The target is the L25 domain of the actinomycete large ribosomal subunit protein bL25: MATHKLEAAARTGFGKGAARKLRRAERVPAVIYGPGIEPVHISLPGQETFLLLREPGVTFEISIDGADAVVVAPKQVQRDPITGFLEHVDLMPVKGE

The starting binder is a 121-residue nanobody (VHH): QVQLQESGGGLEQPGGSLRLSCATSGVISSFIPIGWYRQAPGKQRELVATFIRKQGIEYADFVEGRFTISRDNAKNTVYLQMNGLRPEDTAVYYCHALGTNRKLNLYENYWGQGTQVTVSS

In silico complex, binder last:
């Protein structure tokens, strides 16, 4: 099991224009959710996240805008069926052991 | 835990002004975003304006330059200056912040109790 650091940016906009701006900046939208917490909407660096998601069982140490990190695991990944580029990533905080 | 307390709401005429305050027991710079949402009767809660750590300030489109968010780090207080008020600005305004809990490996959302803003028609 490998854990990699990712720098995330918090998101507040969700309209069609917001998603287009993220793609132009080569960022992918993501959400962190889990039992008893409200969803946290972020963006991730697109190419770095794409490459890391090829590792089975990968986890991420996410720092949102330089804040203290939370460790998450990918729960679901949406990809463009033609290009394979990431469209959205669902993440869930891991339980530490 | 982190406490958020809004104040400054009230009744205004169209075109009037109000200044909302959000006092926090936490350090403002430690929050990922801290800012303002609103909820009108029968509507979903929506973003008004927020500071986002390292990204600066974001405003909802409907603000149209009428509102200004600001902060006083020494007082741990965030403000919303509301000018050019319209009847459609009538809502409960909430302070919101997102923090981390490193011990629990979780993010935590903090909400105030809300302050009513009413703009007569």
């Amino acid at each position: 099991m490998a854990t990699h650091k990712l720098e995330a940016a918090a998101r507040t906009g969700f309209g069609k224009g917001a998603a287009r701006k993220l793609r132009r900046a080569e960022r992918v939208p993501a959400v962190i959710y889990g039992p008893g917490i409200e969803p946290v909407h972020i963006s991730l660096p697109g190419q770095e996240t794409f490459l890391l998601l090829r590792e089975p069982g990968v986890t991420f140490e996410i720092s949102i805008d330089g804040a203290d990190a939370v460790v998450v695991a990918p729960k679901q990944v949406q990809r463009d069926p033609i290009t394979g580029f990431l469209e959205h990533v669902d993440l869930m905080p891991v339980k530490g052991e | 835990q982190v406490q958020l307390q809004e104040s400054g709401g009230g009744l205004e005429q169209p075109g009037g002004s109000l200044r909302l305050s959000c006092a926090t027991s936490g350090v403002i710079s430690s929050f990922i975003p801290i800012g303002w949402y609103r909820q009108a009767p029968g509507k979903q809660r929506e973003l008004v304006a927020t500071f986002i750590r390292k990204q600066g300030i974001e405003y909802a489109d409907f603000v149209e330059g009428r509102f200004t968010i600001s902060r006083d780090n020494a007082k741990n207080t965030v403000y919303l200056q509301m000018n050019g008020l319209r009847p459609e600005d009538t809502a409960v305004y909430y302070c919101h912040a997102l923090g981390t809990n490193r011990k629990l490996n979780l993010y935590e959302n903090y909400w105030g109790q809300g302050t009513q803003v009413t703009v007569s028609s």

Residues are numbered sequentially along each chain, not by an antibody scheme. Every structure and binding outcome here comes from computation rather than experiment.

The site combines nonpolar strand residues of the target, including Ile32, Val40, Ile64 and Val70, with loops around Thr12, Glu38 and Asp65 to Asp68. The nanobody's CDR3 loop lies across the nonpolar patch, CDR1 meets target Ile64 and Ala67, and CDR2 reaches target Ala10, Thr12 and Asp65. Replacements always refer to the binder. Each mutant is built on and compared with the incumbent, the best design so far.

Ile32Leu/Leu106Ile is predicted to bind more loosely than the incumbent. In CDR1, Leu32 still rests against target Ile64 and Ala67. In CDR3, Leu106 packs against target Ile37 and Pro93, whereas Ile106, which branches closer to the backbone, only grazes Ile37 and Val70. Binder Thr50 gains contact with target Thr12, and binder Arg53 loses its hydrogen bonds to the backbone of target Asp65 and Gly66. Either replacement could be responsible for the decline.

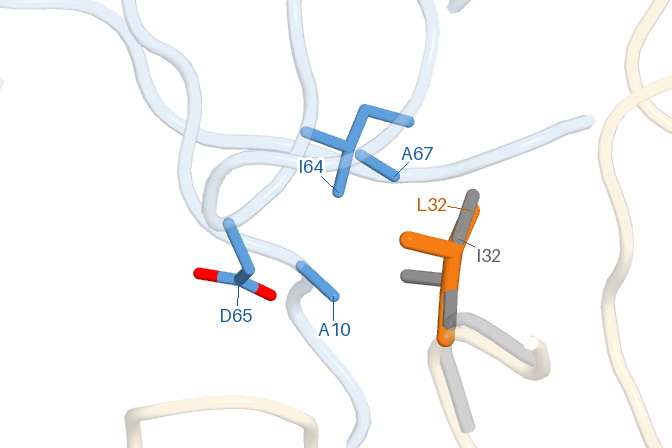
Ile32Leu near target Ala10, Ile64, Asp65 and Ala67, with the old side chain gray, the new one orange and target residues blue. Throughout, dashed lines are the polar contacts of just the one model drawn; some don't hold up in repeat predictions, and the text doesn't count them.

With Thr50Glu, the complex is predicted to form far less readily. The original threonine in CDR2 only brushes target Thr12, and the mutant has no reliable docked arrangement from which to read new contacts. One possibility is that a longer, charged side chain fits poorly where binder Leu47, Ile52 and Glu58 already gather around Thr12.

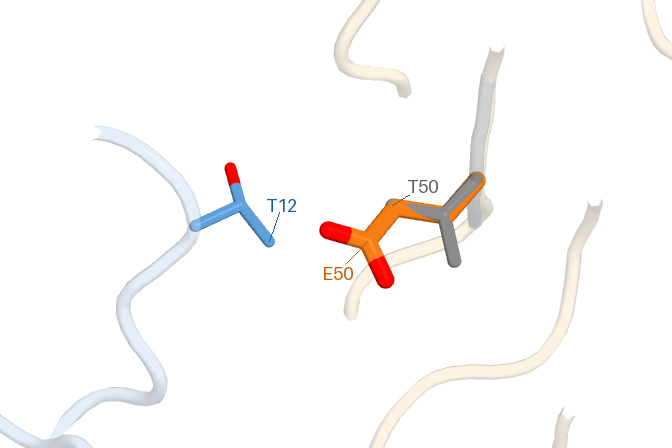
Thr50Glu beside target Thr12, with the mutant overlaid on the incumbent's pose.

As a result of Ile32Leu alone, predicted affinity falls. Leucine keeps the contacts with target Ile64 and Ala67, but binder Arg53 again loses its backbone hydrogen bonds, along with its packing against target Asp65. This replacement therefore carries a cost even without Leu106Ile. Since the two side chains have the same size, the branching of isoleucine may matter for how CDR1 and CDR2 sit together.

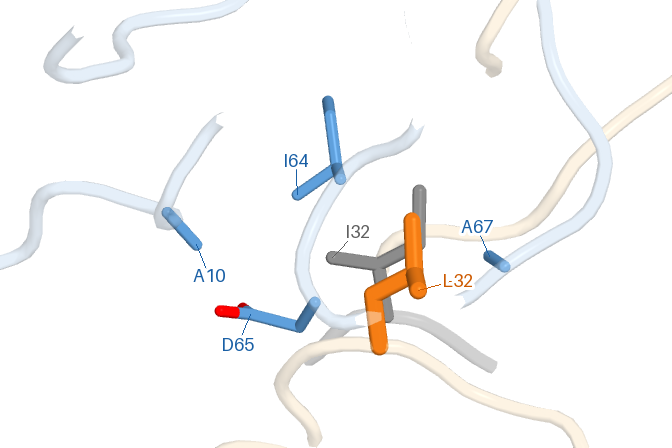
Ile32Leu with target Ala10, Ile64, Asp65 and Ala67.

The Arg102Asn/Asn105Val mutant is expected to bind much worse, and it cannot be placed on the target with confidence. In the incumbent's CDR3, Arg102 lies against target Asp68, while Asn105 packs against target Val70 and Val71 and hydrogen-bonds to the backbone of Val71 and Val94. The pair removes both a positive charge beside an acid and an amide suited to bonding with backbone, and the two effects cannot be separated here.

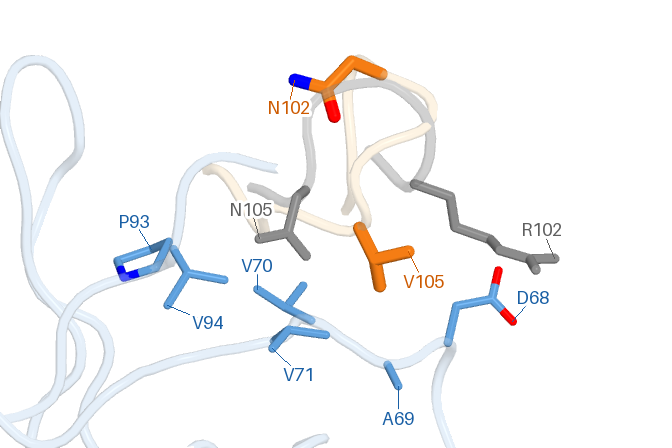
Arg102Asn/Asn105Val near target Asp68, Val70, Val71 and Val94, overlaid on the incumbent's pose.

For Glu58Asp/Tyr107Thr, the likely outcome is a far looser binder, with no dependable model of the complex. Glu58 in CDR2 hydrogen-bonds to target Thr12, and aspartate may be too short to do so. Tyr107 in CDR3 covers target Ile32, Val40, Ile64 and Val70, where threonine would put a hydroxyl close to nonpolar groups. Either explanation is plausible.

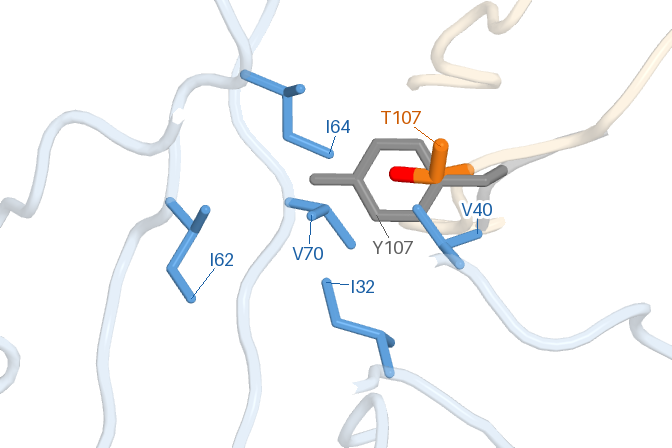
Tyr107Thr among target Ile32, Val40, Ile62, Ile64 and Val70.

Tyr107Lys comes out as probably much looser than the incumbent. No trustworthy pose emerges, but the tyrosine's surroundings suggest a reason. A charged amine is costly to strip of water, and the target's isoleucines and valines offer it no partner in return.

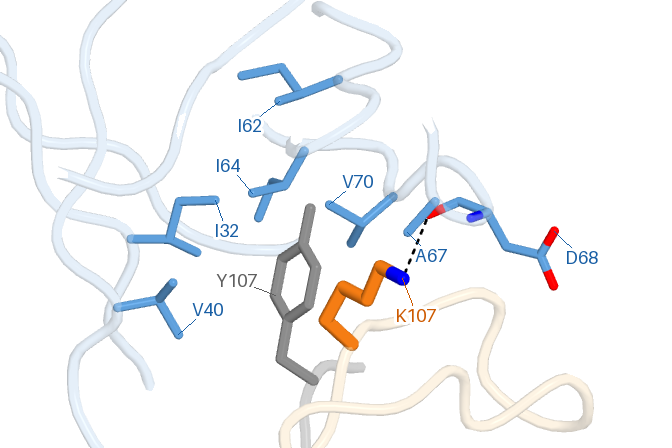
Tyr107Lys among target Ile32, Val40, Ile64 and Val70.

With Arg53Lys, the modelled complex forms about as readily, and the incumbent stays. Lysine preserves this CDR2 position's positive charge and its packing against target Asp65 and Ala67, but drops the hydrogen bonds to the backbone of Asp65 and Gly66. Those bonds appear dispensable, so their loss is unlikely to be the whole explanation for Ile32Leu.

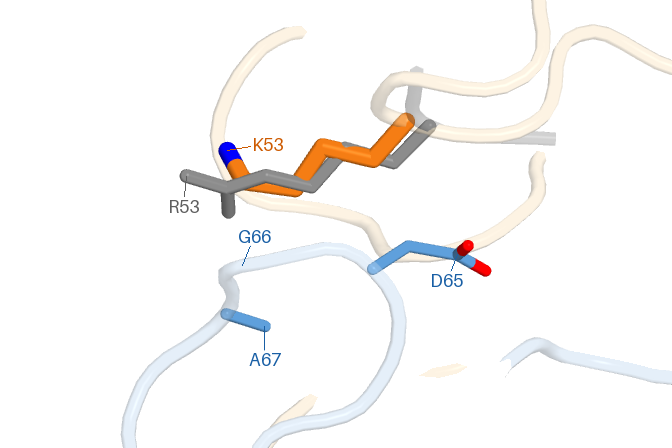
Arg53Lys beside target Asp65, Gly66 and Ala67.

As a result of Arg102Gly, predicted affinity drops sharply, and the binding pose becomes uncertain. Glycine removes the long, positive side chain that lies against target Asp68, and it also makes a loop more flexible. Either effect could unsettle CDR3. Position 102 evidently matters even with Asn105 intact.

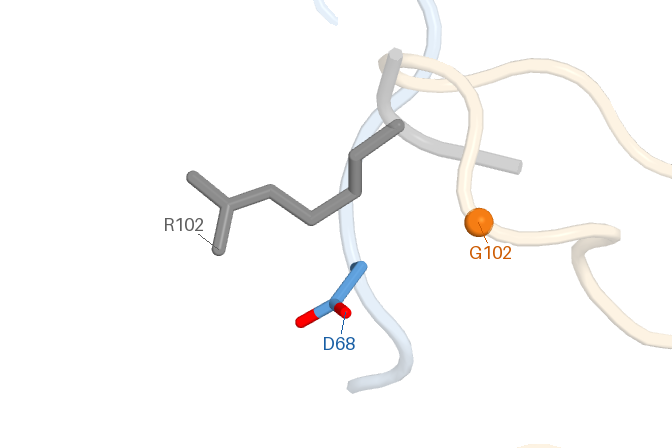
Arg102Gly beside target Asp68, overlaid on the incumbent's pose.

The Gln55Met mutant is predicted to bind worse. Gln55 in CDR2 hydrogen-bonds to the backbone of target Ala10 and to Asp65, against which it also packs. Methionine has similar reach but no amide, and it makes only glancing contact with Asp65. Binder Arg53 also loses its bond to the backbone of target Gly66. Length alone seems insufficient at this polar spot.

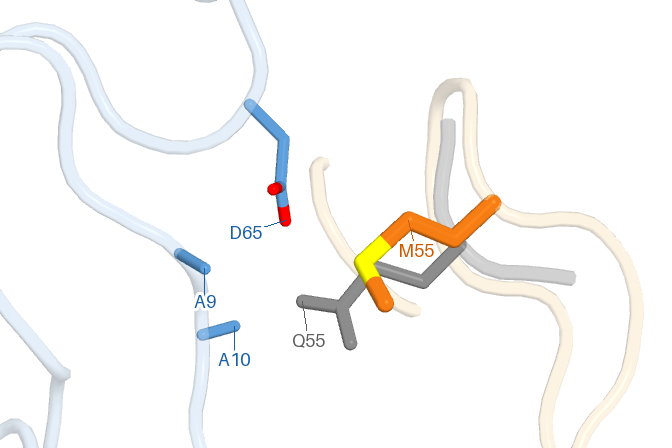
Gln55Met near target Ala9, Ala10 and Asp65.

For Asn105Arg/Asn109Asp, the prediction is far weaker binding, with no credible pose. Arginine puts a bulky, charged group where the compact Asn105 bonds to the target backbone. Further along CDR3, Asn109 rests against target Glu38, so aspartate would set one acid beside another. Crowding and repulsion are both reasonable suspects.

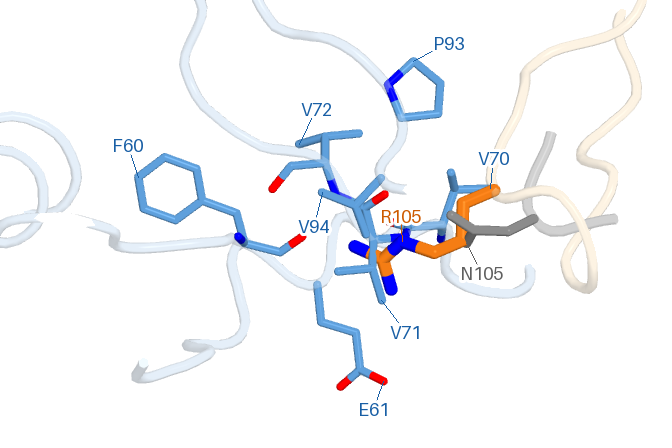
Asn105Arg near target Val70, Val71, Pro93 and Val94, overlaid on the incumbent's pose.

Tyr107Val is probably tighter than the incumbent, and it becomes the new one. Valine gives up the contact with target Ile32 but keeps Val40, Ile64 and Val70. Meanwhile binder Ile32 gains packing against target Asp65, and binder Asn109 gains a hydrogen bond to the backbone of target Glu38. The patch evidently does not need an aromatic ring, and a compact, wholly nonpolar side chain may let the neighbouring residues settle closer.

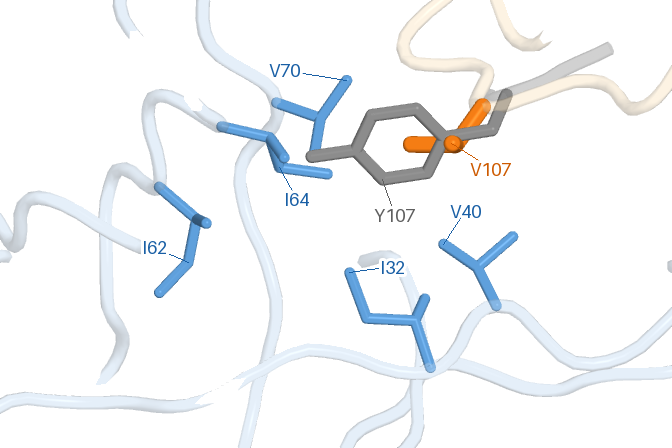
Tyr107Val among target Ile32, Val40, Ile62, Ile64 and Val70.

With Lys54His, the complex is expected to form much less readily. Lys54 in CDR2 now lies along target Asp65 and Gly66, whereas histidine scarcely reaches them. Being shorter, stiffer and mostly uncharged at neutral pH, histidine is probably a poor substitute for a flexible positive side chain beside this acidic loop.

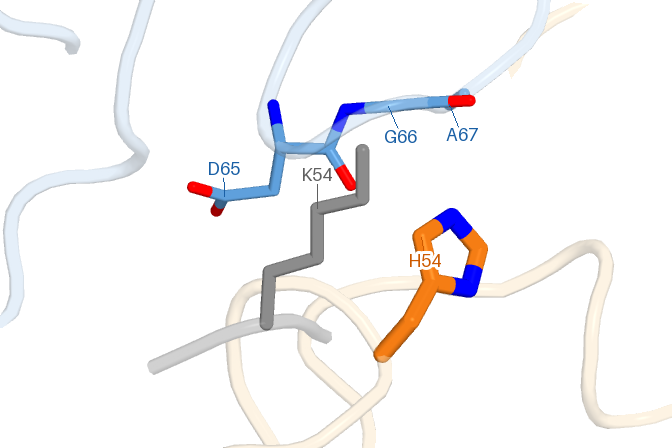
Lys54His beside target Asp65, Gly66 and Ala67.

As a result of Pro33Met, predicted affinity rises, and the replacement joins Val107 in the incumbent. Pro33 in CDR1 has no consistent contact with the target, while methionine extends to target Ala10. The gain comes despite the loss of binder Ile32's contact with Asp65, Ile52's with Thr12, and Asn109's bond to the Glu38 backbone. Filling unused space with a nonpolar side chain may explain it, although removing proline also frees the backbone.

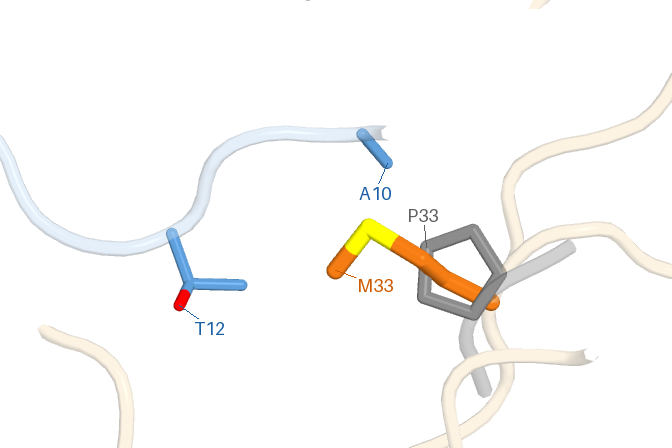
Pro33Met near target Ala10 and Thr12.

The Gln55Asn mutant is modelled as binding worse. Asparagine keeps the amide but is one carbon shorter, and it loses the hydrogen bonds to target Ala10 and Asp65 along with any steady contact. Binder Ile32 regains its packing against Asp65, which does not compensate. Taken with Gln55Met, this suggests that the position needs both reach and hydrogen bonding.

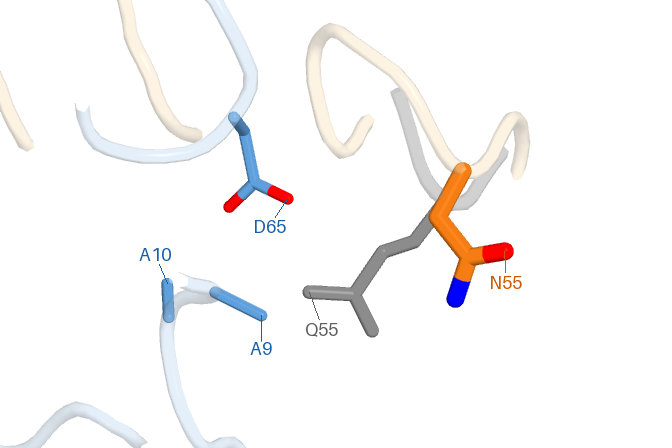
Gln55Asn near target Ala9, Ala10 and Asp65.

For Arg102Lys/Asn109His, the likely outcome is a tighter binder, and both replacements are carried forward. Lys102 keeps a positive side chain against target Asp68. His109 still packs against target Glu38 and adds a hydrogen bond to the backbone of Pro39. Binder Thr100 shifts its packing from target Val70 to Asp68. The new bond is an appealing explanation, but neither replacement is tested alone, so the credit belongs to the pair.

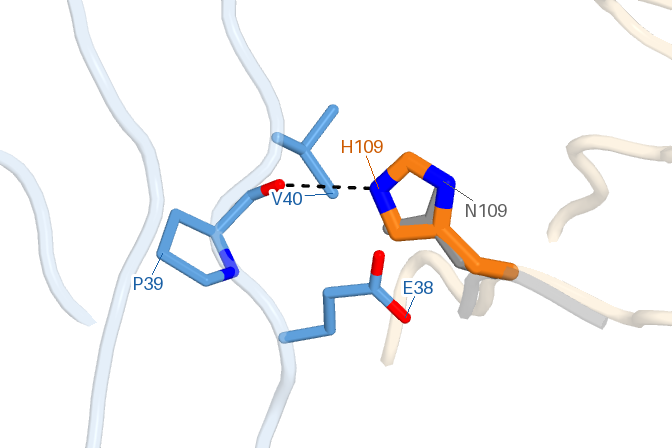
Asn109His beside target Glu38, Pro39 and Val40.

Asn105Ile/Val107Met is probably far looser than the incumbent. Ile105 cannot make asparagine's hydrogen bonds to the backbone of target Val71 and Val94, and it only skims Ala69 and Val70. Met107 keeps valine's contacts and adds target Ile32. Binder Lys102 gains a salt bridge to target Asp68, while binder Arg53 and Thr100 lose their bonds to the backbone of Gly66 and Asp68, respectively. The contacts point toward position 105, though methionine's share remains unknown.

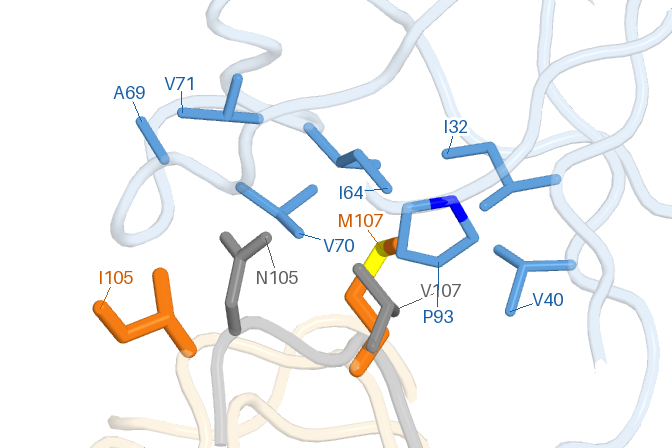
Asn105Ile/Val107Met among target Ile32, Val40, Ile64, Ala69, Val70 and Val71.

The best design overall is Pro33Met/Arg102Lys/Tyr107Val/Asn109His, which has a confidently modelled interface and is predicted to bind far better than the start: QVQLQESGGGLEQPGGSLRLSCATSGVISSFIMIGWYRQAPGKQRELVATFIRKQGIEYADFVEGRFTISRDNAKNTVYLQMNGLRPEDTAVYYCHALGTNKKLNLVEHYWGQGTQVTVSS

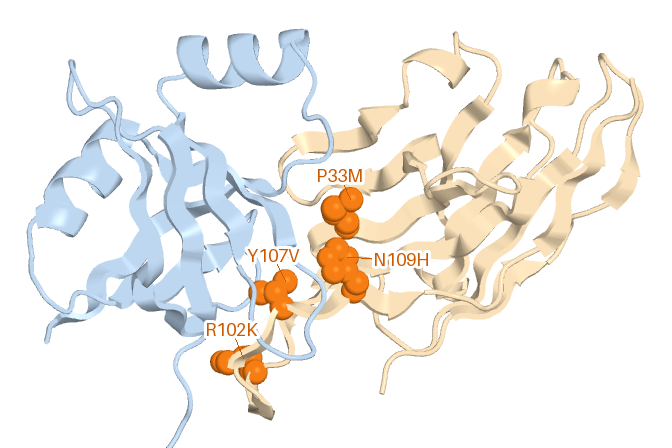
The final complex, with the target pale blue, the binder pale orange and the side chains that differ from the start as orange spheres.

The predictions favor a binder that covers this target's nonpolar patch compactly. Valine suits position 107, against target Val40, Ile64 and Val70, with binder Leu98 and Leu106 extending the cover to Val40, Ile37 and Pro93. In CDR1, isoleucine is preferred to leucine at 32, and methionine at 33 reaches target Ala10 and, in the final model, Thr12.

Around that patch, the predictions favor polar side chains of the appropriate length. Gln55 bridges target Ala10 and Asp65, and Asn105 bonds to the backbone of target Val71 and Val94. Every mutant that replaces Asn105 fares much worse, although each carries a second replacement. The target's acidic loop is best met by long, positive side chains: arginine or lysine at 53 and 102, and lysine at 54. His109, introduced together with Lys102, fits beside target Glu38 and Pro39, while binder Glu58 and Trp111 keep their hydrogen bonds to Thr12 and Glu38.

The clearest things to avoid, on these predictions, are lysine in the nonpolar patch at 107, glutamate at 50, glycine at 102, histidine at 54, and a shorter or nonpolar side chain at 55.